# Side-chain swaps in a minibinder against a DUF739 family protein

The target was a DUF739 family protein.

Target sequence: MGFDYAKLKGRITEIYGSQSEFAKAMELSERSISLKLNGRVPFSQPEISRALALLNLDVTQASDYFFALKVQ

Starting sequence of the 90-residue minibinder: SLIDAAKQLLAIAKEFLKKVPELENDEEVEEWEKELKRLIKELKKVLEESEEETEEIKKKLLKLIEKIKKVIVKLLQKMIEQKAKRAANQ

A model of the two together, with the target as the first chain:
Amino acid sequence: MGFDYAKLKGRITEIYGSQSEFAKAMELSERSISLKLNGRVPFSQPEISRALALLNLDVTQASDYFFALKVQ
Amino acid sequence: SLIDAAKQLLAIAKEFLKKVPELENDEEVEEWEKELKRLIKELKKVLEESEEETEEIKKKLLKLIEKIKKVIVKLLQKMIEQKAKRAANQ
């Protein structure tokens, strides 16, 4: 898997309590969110933009949440 | 792996490049578009030449990934700003 979504998953829990509730807000299925968070399906540009807004994140934080590398 | 992250970033970068024509003409956007095209070309070359993650390849990929991430964030910021501007003008 390429990107590390641990920080994104933590933020989702903080703001929405569960991936299921986040999926509802994203207007995506729970399966779709699970596949994306496991790195099997990429987030699209519109999905990144919507997620930033829903998670109260600034665009400058996008790299830390969506493009994070495990090699730190 | 770092190669996997680079391949994912390459796909995202290409998506962003396709959306640049939808942005208003702007000197910054033109500069970032040129830089993104150059970085995509460099990243493709590194990925085609790599069979294994040697230390040399890792250094090249990390450098390119960081540069591409910065440009993508700038373009994303412009896309968000212009969408907000259009909504306010309606």
């Amino acid at each position: 898997m390429g990107f590390d979504y641990a920080k994104l998953k933590g933020r989702i829990t903080e703001i929405y309590g569960s991936q299921s509730e986040f999926a509802k807000a994203m207007e995506l299925s729970e399966r779709s969110i699970s596949l994306k968070l496991n790195g099997r399906v990429p987030f699209s540009q519109p999905e990144i933009s919507r997620a930033l807004a829903l998670l109260n994140l600034d665009v400058t934080q996008a790299s830390d949440y969506f493009f994070a590398l495990k090699v730190q | 792996s770092l190669i996997d992250a680079a391949k994912q970033l390459l796909a995202i970068a290409k998506e962003f490049l396709k959306k640049v024509p939808e942005l208003e003409n702007d000197e910054e956007v033109e500069e970032w578009e040129k830089e993104l095209k150059r970085l995509i070309k460099e990243l493709k070359k590194v990925l085609e030449e790599s069979e294994e993650e040697t230390e040399e390849i890792k250094k090249k990929l990390l450098k390119l990934i960081e540069k591409i991430k910065k440009v993508i964030v700038k373009l994303l910021q412009k896309m968000i700003e212009q969408k907000a501007k259009r909504a306010a003008n309606q």

All structures and binding outcomes described here were predicted by computation, not measured.

## Step 1: Lys69Gln

Lys69, in the binder's third helix, lay against target Phe67 and hydrogen-bonded to its backbone and to target Ser63. The swap to glutamine was computed to be unfavorable, so the starting design remained the reference, the best design so far. Gln69 preserved the Phe67 contacts but lost the bond to Ser63, suggesting that lysine's reach or charge helped bridge these residues.

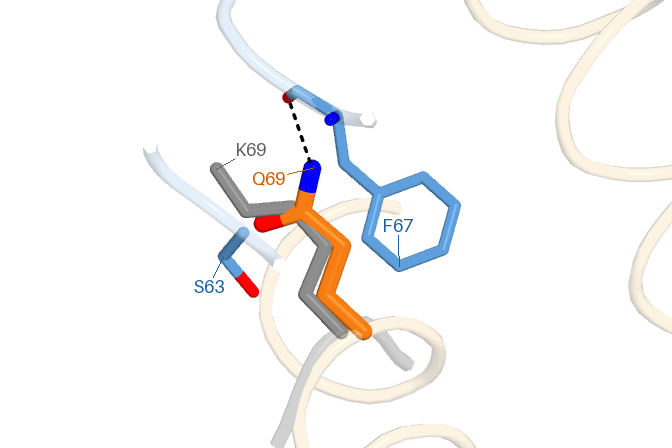
Lys69Gln, with the old side chain in gray, the new one in orange, and target Ser63 and Phe67 in blue. Throughout, dashed lines are the polar contacts of just the one model drawn; only those that persist from model to model count as bonds in the text.

## Step 2: Leu76Ile

Further along the third helix, Leu76 rested against target Gln45 and Val59. With isoleucine there, the design was expected to be a weaker binder and was set aside. It could not be placed reliably on the target, leaving no contacts to explain the loss. Since the two residues are isomers, shape or isoleucine's lower helix preference may have mattered.

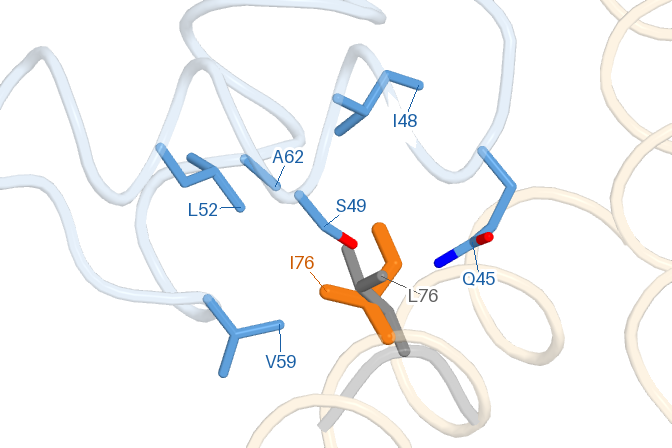
Leu76Ile among target Gln45, Ile48, Ser49, Leu52, Val59 and Ala62.

## Step 3: Ile72Arg

Arginine replaced Ile72, a third-helix residue in contact with target Phe67. This was computed to be strongly unfavorable, and isoleucine stayed. No dependable model of the complex emerged, although a long, charged side chain would plausibly be costly to bury where a compact hydrophobic one had met the ring.

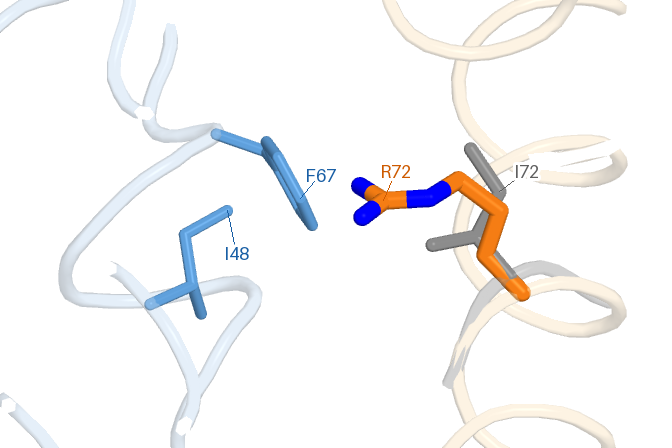
Ile72Arg laid onto the reference pose, near target Ile48 and Phe67.

## Step 4: Met79Phe

Met79, also in the third helix, touched target Gln45. The phenylalanine variant was expected to be a much stronger binder and became the reference.

Phe79 still met Gln45, and the contact changes lay elsewhere. Binder Leu76 gained target Ile48 and Ser49, and binder Ile12 gained target Pro42, while binder Glu15 lost its packing and backbone hydrogen bond with Gln45. The rigid ring may have settled the helices into a position with better nonpolar packing.

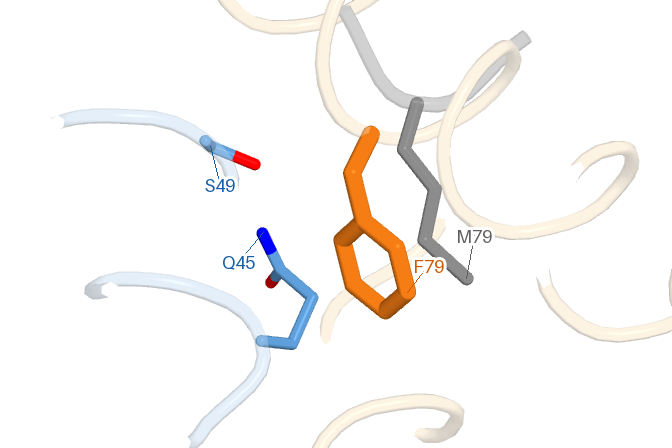
Met79Phe beside target Gln45 and Ser49.

## Step 5: Glu15Tyr

In the new reference, Glu15 of the first helix only grazed target Pro42, Phe43 and Ser44. Exchanging it for tyrosine was computed to be highly unfavorable, and glutamate was retained. Tyr15 made fuller contact with Pro42 and Ser44, but binder Ile12 lost Pro42. The bulky ring may have gained its place by displacing a more useful neighbor.

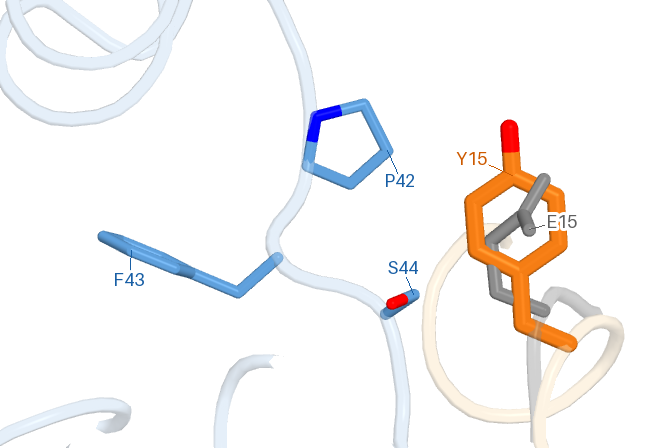
Glu15Tyr next to target Pro42, Phe43 and Ser44.

## Step 6: Ile12Leu

Ile12, in the first helix, sat against target Pro42 and Phe67. Leucine gave a design expected to be a weaker binder, which was not kept. Leu12 held on to Phe67 but traded Pro42 for target Ile48, and binder Leu76 lost target Ser49. Binder Gln8 and Glu15 gained hydrogen bonds to the backbones of target Gly39 and Gln45, respectively, which apparently did not make up for the altered packing.

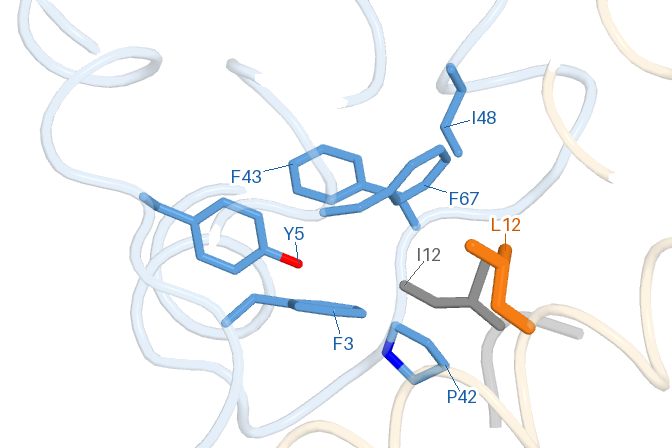
Ile12Leu with target Phe3, Tyr5, Pro42, Phe43, Ile48 and Phe67.

## Step 7: Gln8Glu

Gln8, in the first helix, contacted target Gly2 and Phe3 and hydrogen-bonded to the Phe3 backbone. The swap to glutamate was computed to be favorable and joined Met79Phe in the reference.

Glu8 gave up Gly2, preserved the Phe3 interactions, and added packing and a hydrogen bond with target Tyr5. A carboxylate is a good acceptor for a tyrosine hydroxyl, so the gain probably came from acquiring that partner with almost no change in size.

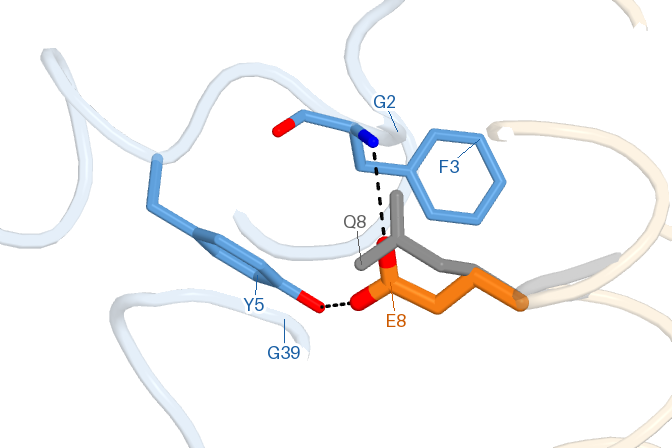
Gln8Glu near target Gly2, Phe3, Tyr5 and Gly39.

## Step 8: Leu76Asn

By now binder Leu76 was nestled among target Ile48, Ser49, Leu52 and Val59. The asparagine variant was expected to be a much weaker binder and was discarded. Asn76 hydrogen-bonded to target Gln45 and Ser49 and still touched Val59, but lost Ile48 and Leu52. Binder Lys69 also lost its bond to the target Phe67 backbone. Polar bonds seemed a poor substitute for leucine's fit in this largely hydrophobic patch.

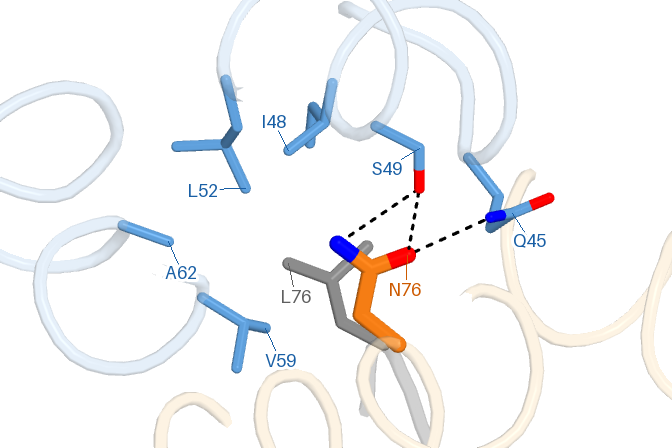
Leu76Asn among target Gln45, Ile48, Ser49, Leu52, Val59 and Ala62.

## Step 9: Trp32Phe

Trp32, in the binder's second helix, had no lasting contact with the target. Phenylalanine there was computed to be about neutral, and the reference stood. Phe32 did not engage the target either, so the size of this ring probably mattered little to the interface.

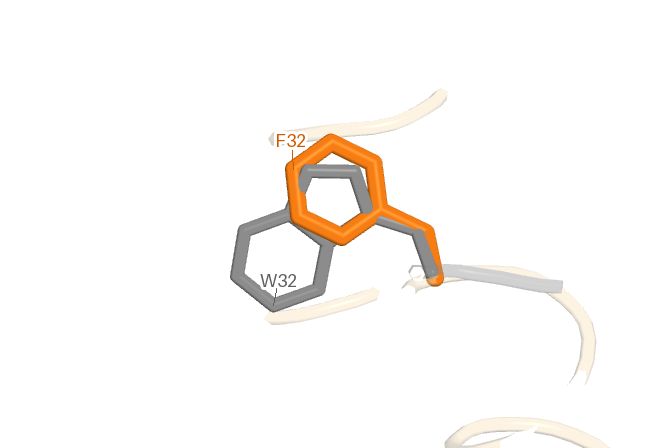
Trp32Phe, with no target residue close enough to be drawn.

## Step 10: Asp4Phe

Early in the first helix, Asp4 leaned on target Met1 and hydrogen-bonded to its backbone. With phenylalanine instead, the design was expected to be neither a stronger nor a weaker binder, and aspartate stayed. Phe4 lay against Met1 without the hydrogen bond. Either the ring's packing compensated, or the bond had been worth little.

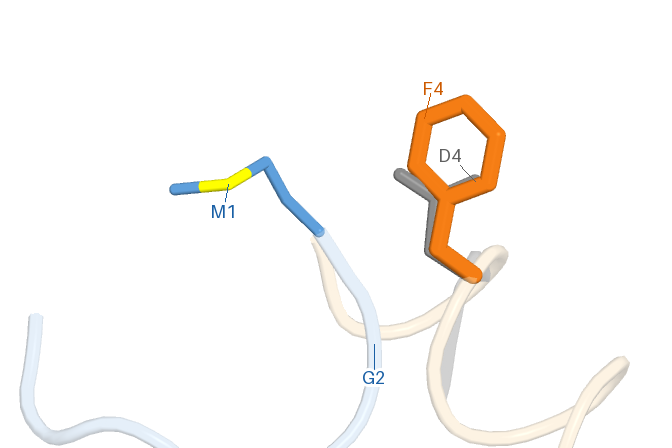
Asp4Phe beside target Met1 and Gly2.

## Step 11: Gln77Asn

Gln77, in the third helix, made only glancing contact with target Val59. Shortening it to asparagine left predicted binding essentially unchanged, and the swap was not carried forward. Asn77 sat more firmly against Val59, but a polar amide presumably had little to gain from a nonpolar side chain.

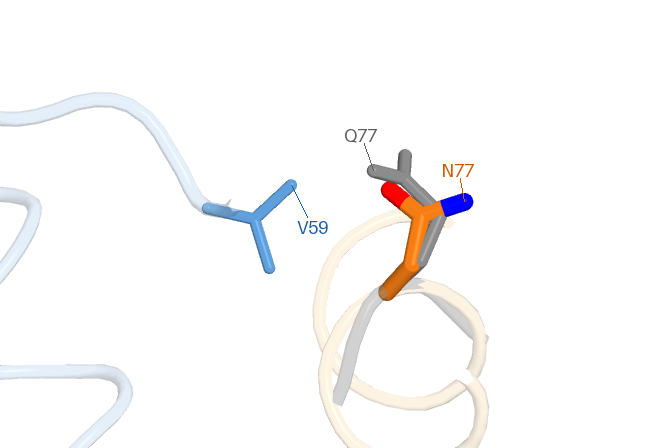
Gln77Asn next to target Val59.

## Step 12: Ala5Leu

Ala5 of the first helix fitted against target Gly2 and Phe3. Enlarging it to leucine was computed to be unfavorable, so alanine remained. Leu5 kept those partners and reached target Leu69, while binder Ile12 gained Phe3. However, binder Leu2 lost Leu69 and binder Leu9 lost target Phe67. The added bulk likely nudged the helix out of its earlier fit.

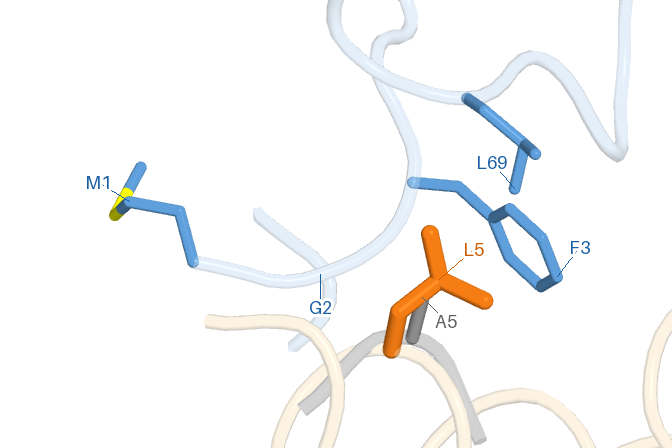
Ala5Leu with target Met1, Gly2, Phe3 and Leu69.

## Step 13: Asp4Ile

Isoleucine replaced binder Asp4, which had touched target Met1 and bonded to its backbone. The result was expected to be a weaker binder and was dropped. Ile4 contacted target Met1 and Gly2 but made no hydrogen bond. Phenylalanine had lost the same bond without penalty, so isoleucine's branching near the backbone may have fitted less well or compensated less.

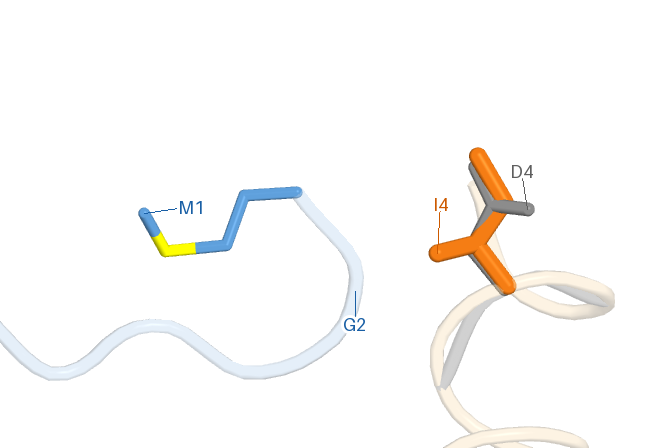
Asp4Ile beside target Met1 and Gly2.

## Step 14: Leu9Phe

Leu9, in the first helix, met target Phe3 and Phe67. Phenylalanine at this position was computed to be very unfavorable, and the reference was unchanged. The variant's placement on the target was too uncertain to reveal a cause. Possibly a space suited to leucine could not accommodate another rigid ring.

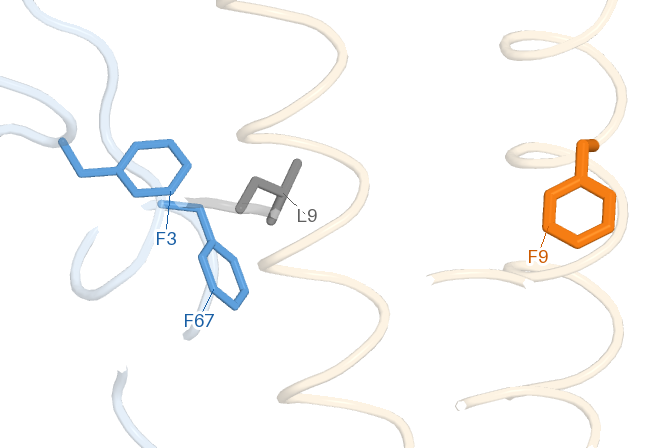
Leu9Phe laid onto the reference pose, with target Phe3 and Phe67.

## Step 15: Glu8Phe

Binder Glu8 lay against target Phe3 and Tyr5, hydrogen-bonding to Tyr5 and the Phe3 backbone. The design carrying phenylalanine was expected to be a weaker binder, so glutamate was kept.

Phe8 touched target Phe3, Gly39, Val41 and Pro42 but lacked those bonds. Binder Ala5 gained a backbone hydrogen bond with target Met1, and binder Ile12 and Glu15 gained target Phe3 and Ser44, respectively. Meanwhile binder Leu2, Leu9 and Ala11 lost their respective contacts with target Leu69, Phe67 and Pro42. The rearrangement apparently could not replace glutamate's polar anchoring.

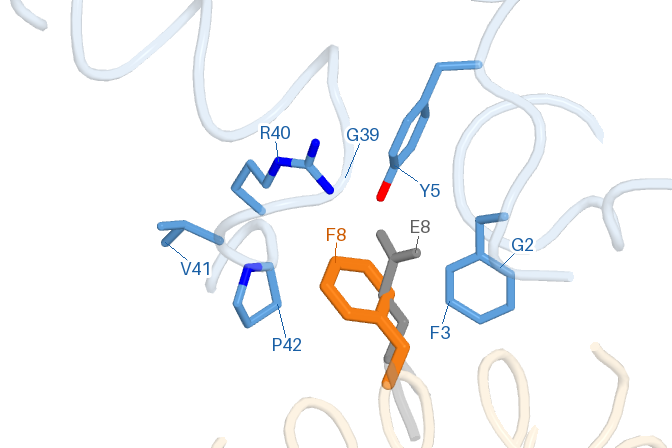
Glu8Phe near target Phe3, Tyr5, Gly39, Val41 and Pro42.

## Step 16: Ile40Ala

Ile40, in the second helix, had no persistent partner on the target. Trimming it to alanine was computed to make no appreciable difference, and the swap was not adopted. Ala40 likewise stayed clear of the target, which probably explained the tolerance.

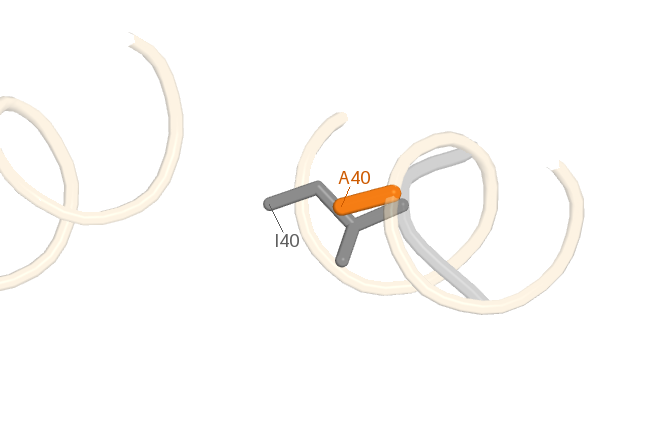
Ile40Ala, with no target residue near enough to be shown.

## Step 17: Ser1Val

Ser1, in the loop at the binder's N-terminus, formed a backbone-to-backbone hydrogen bond with target Met1. The swap to valine was computed to be unfavorable, and serine stayed. Val1 preserved that bond, while binder Asp4 lost its own bond to the Met1 backbone. Because Asp4Phe had tolerated such a loss, the contacts did not fully explain this result.

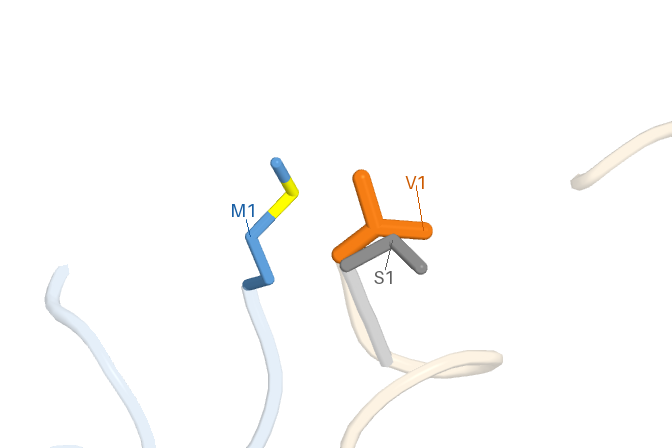
Ser1Val next to target Met1.

## The resulting design

The best design carried Gln8Glu/Met79Phe and was expected to be a much stronger binder than the starting one. Its interface was modelled with confidence.

Final sequence: SLIDAAKELLAIAKEFLKKVPELENDEEVEEWEKELKRLIKELKKVLEESEEETEEIKKKLLKLIEKIKKVIVKLLQKFIEQKAKRAANQ

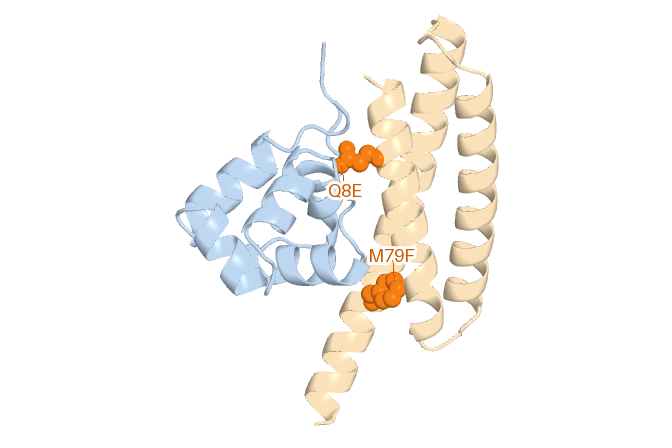
The whole final complex, with the target in pale blue, the binder in pale orange, and the Gln8Glu/Met79Phe side chains as orange spheres.

## What the predictions favored for this target

The binder's first and third helices carried the interface. Along the first, the predictions favored closely fitted nonpolar side chains: a small Ala5 against target Gly2 and Phe3, Leu9 against target Phe3 and Phe67, and Ile12 against target Pro42 and Phe67. Along the third, they favored Ile72 on target Phe67, leucine at position 76 against target Ile48, Leu52 and Val59, and an aromatic Phe79 beside target Gln45.

Polar residues were favored where they had specific partners, notably binder Glu8 with target Tyr5 and the Phe3 backbone, and binder Lys69 with target Ser63 and the Phe67 backbone. Binder positions 32, 40 and 77 were indifferent to the single swap tried at each.

The predictions disfavored extra bulk at binder positions 5, 8, 9 and 15, the beta-branched residues tried at 1, 4 and 76, arginine at 72, and asparagine at 76. Several unfavorable swaps made new contacts while neighbors lost theirs, suggesting that the fit of the whole helical face counted for more than the reach of any one side chain.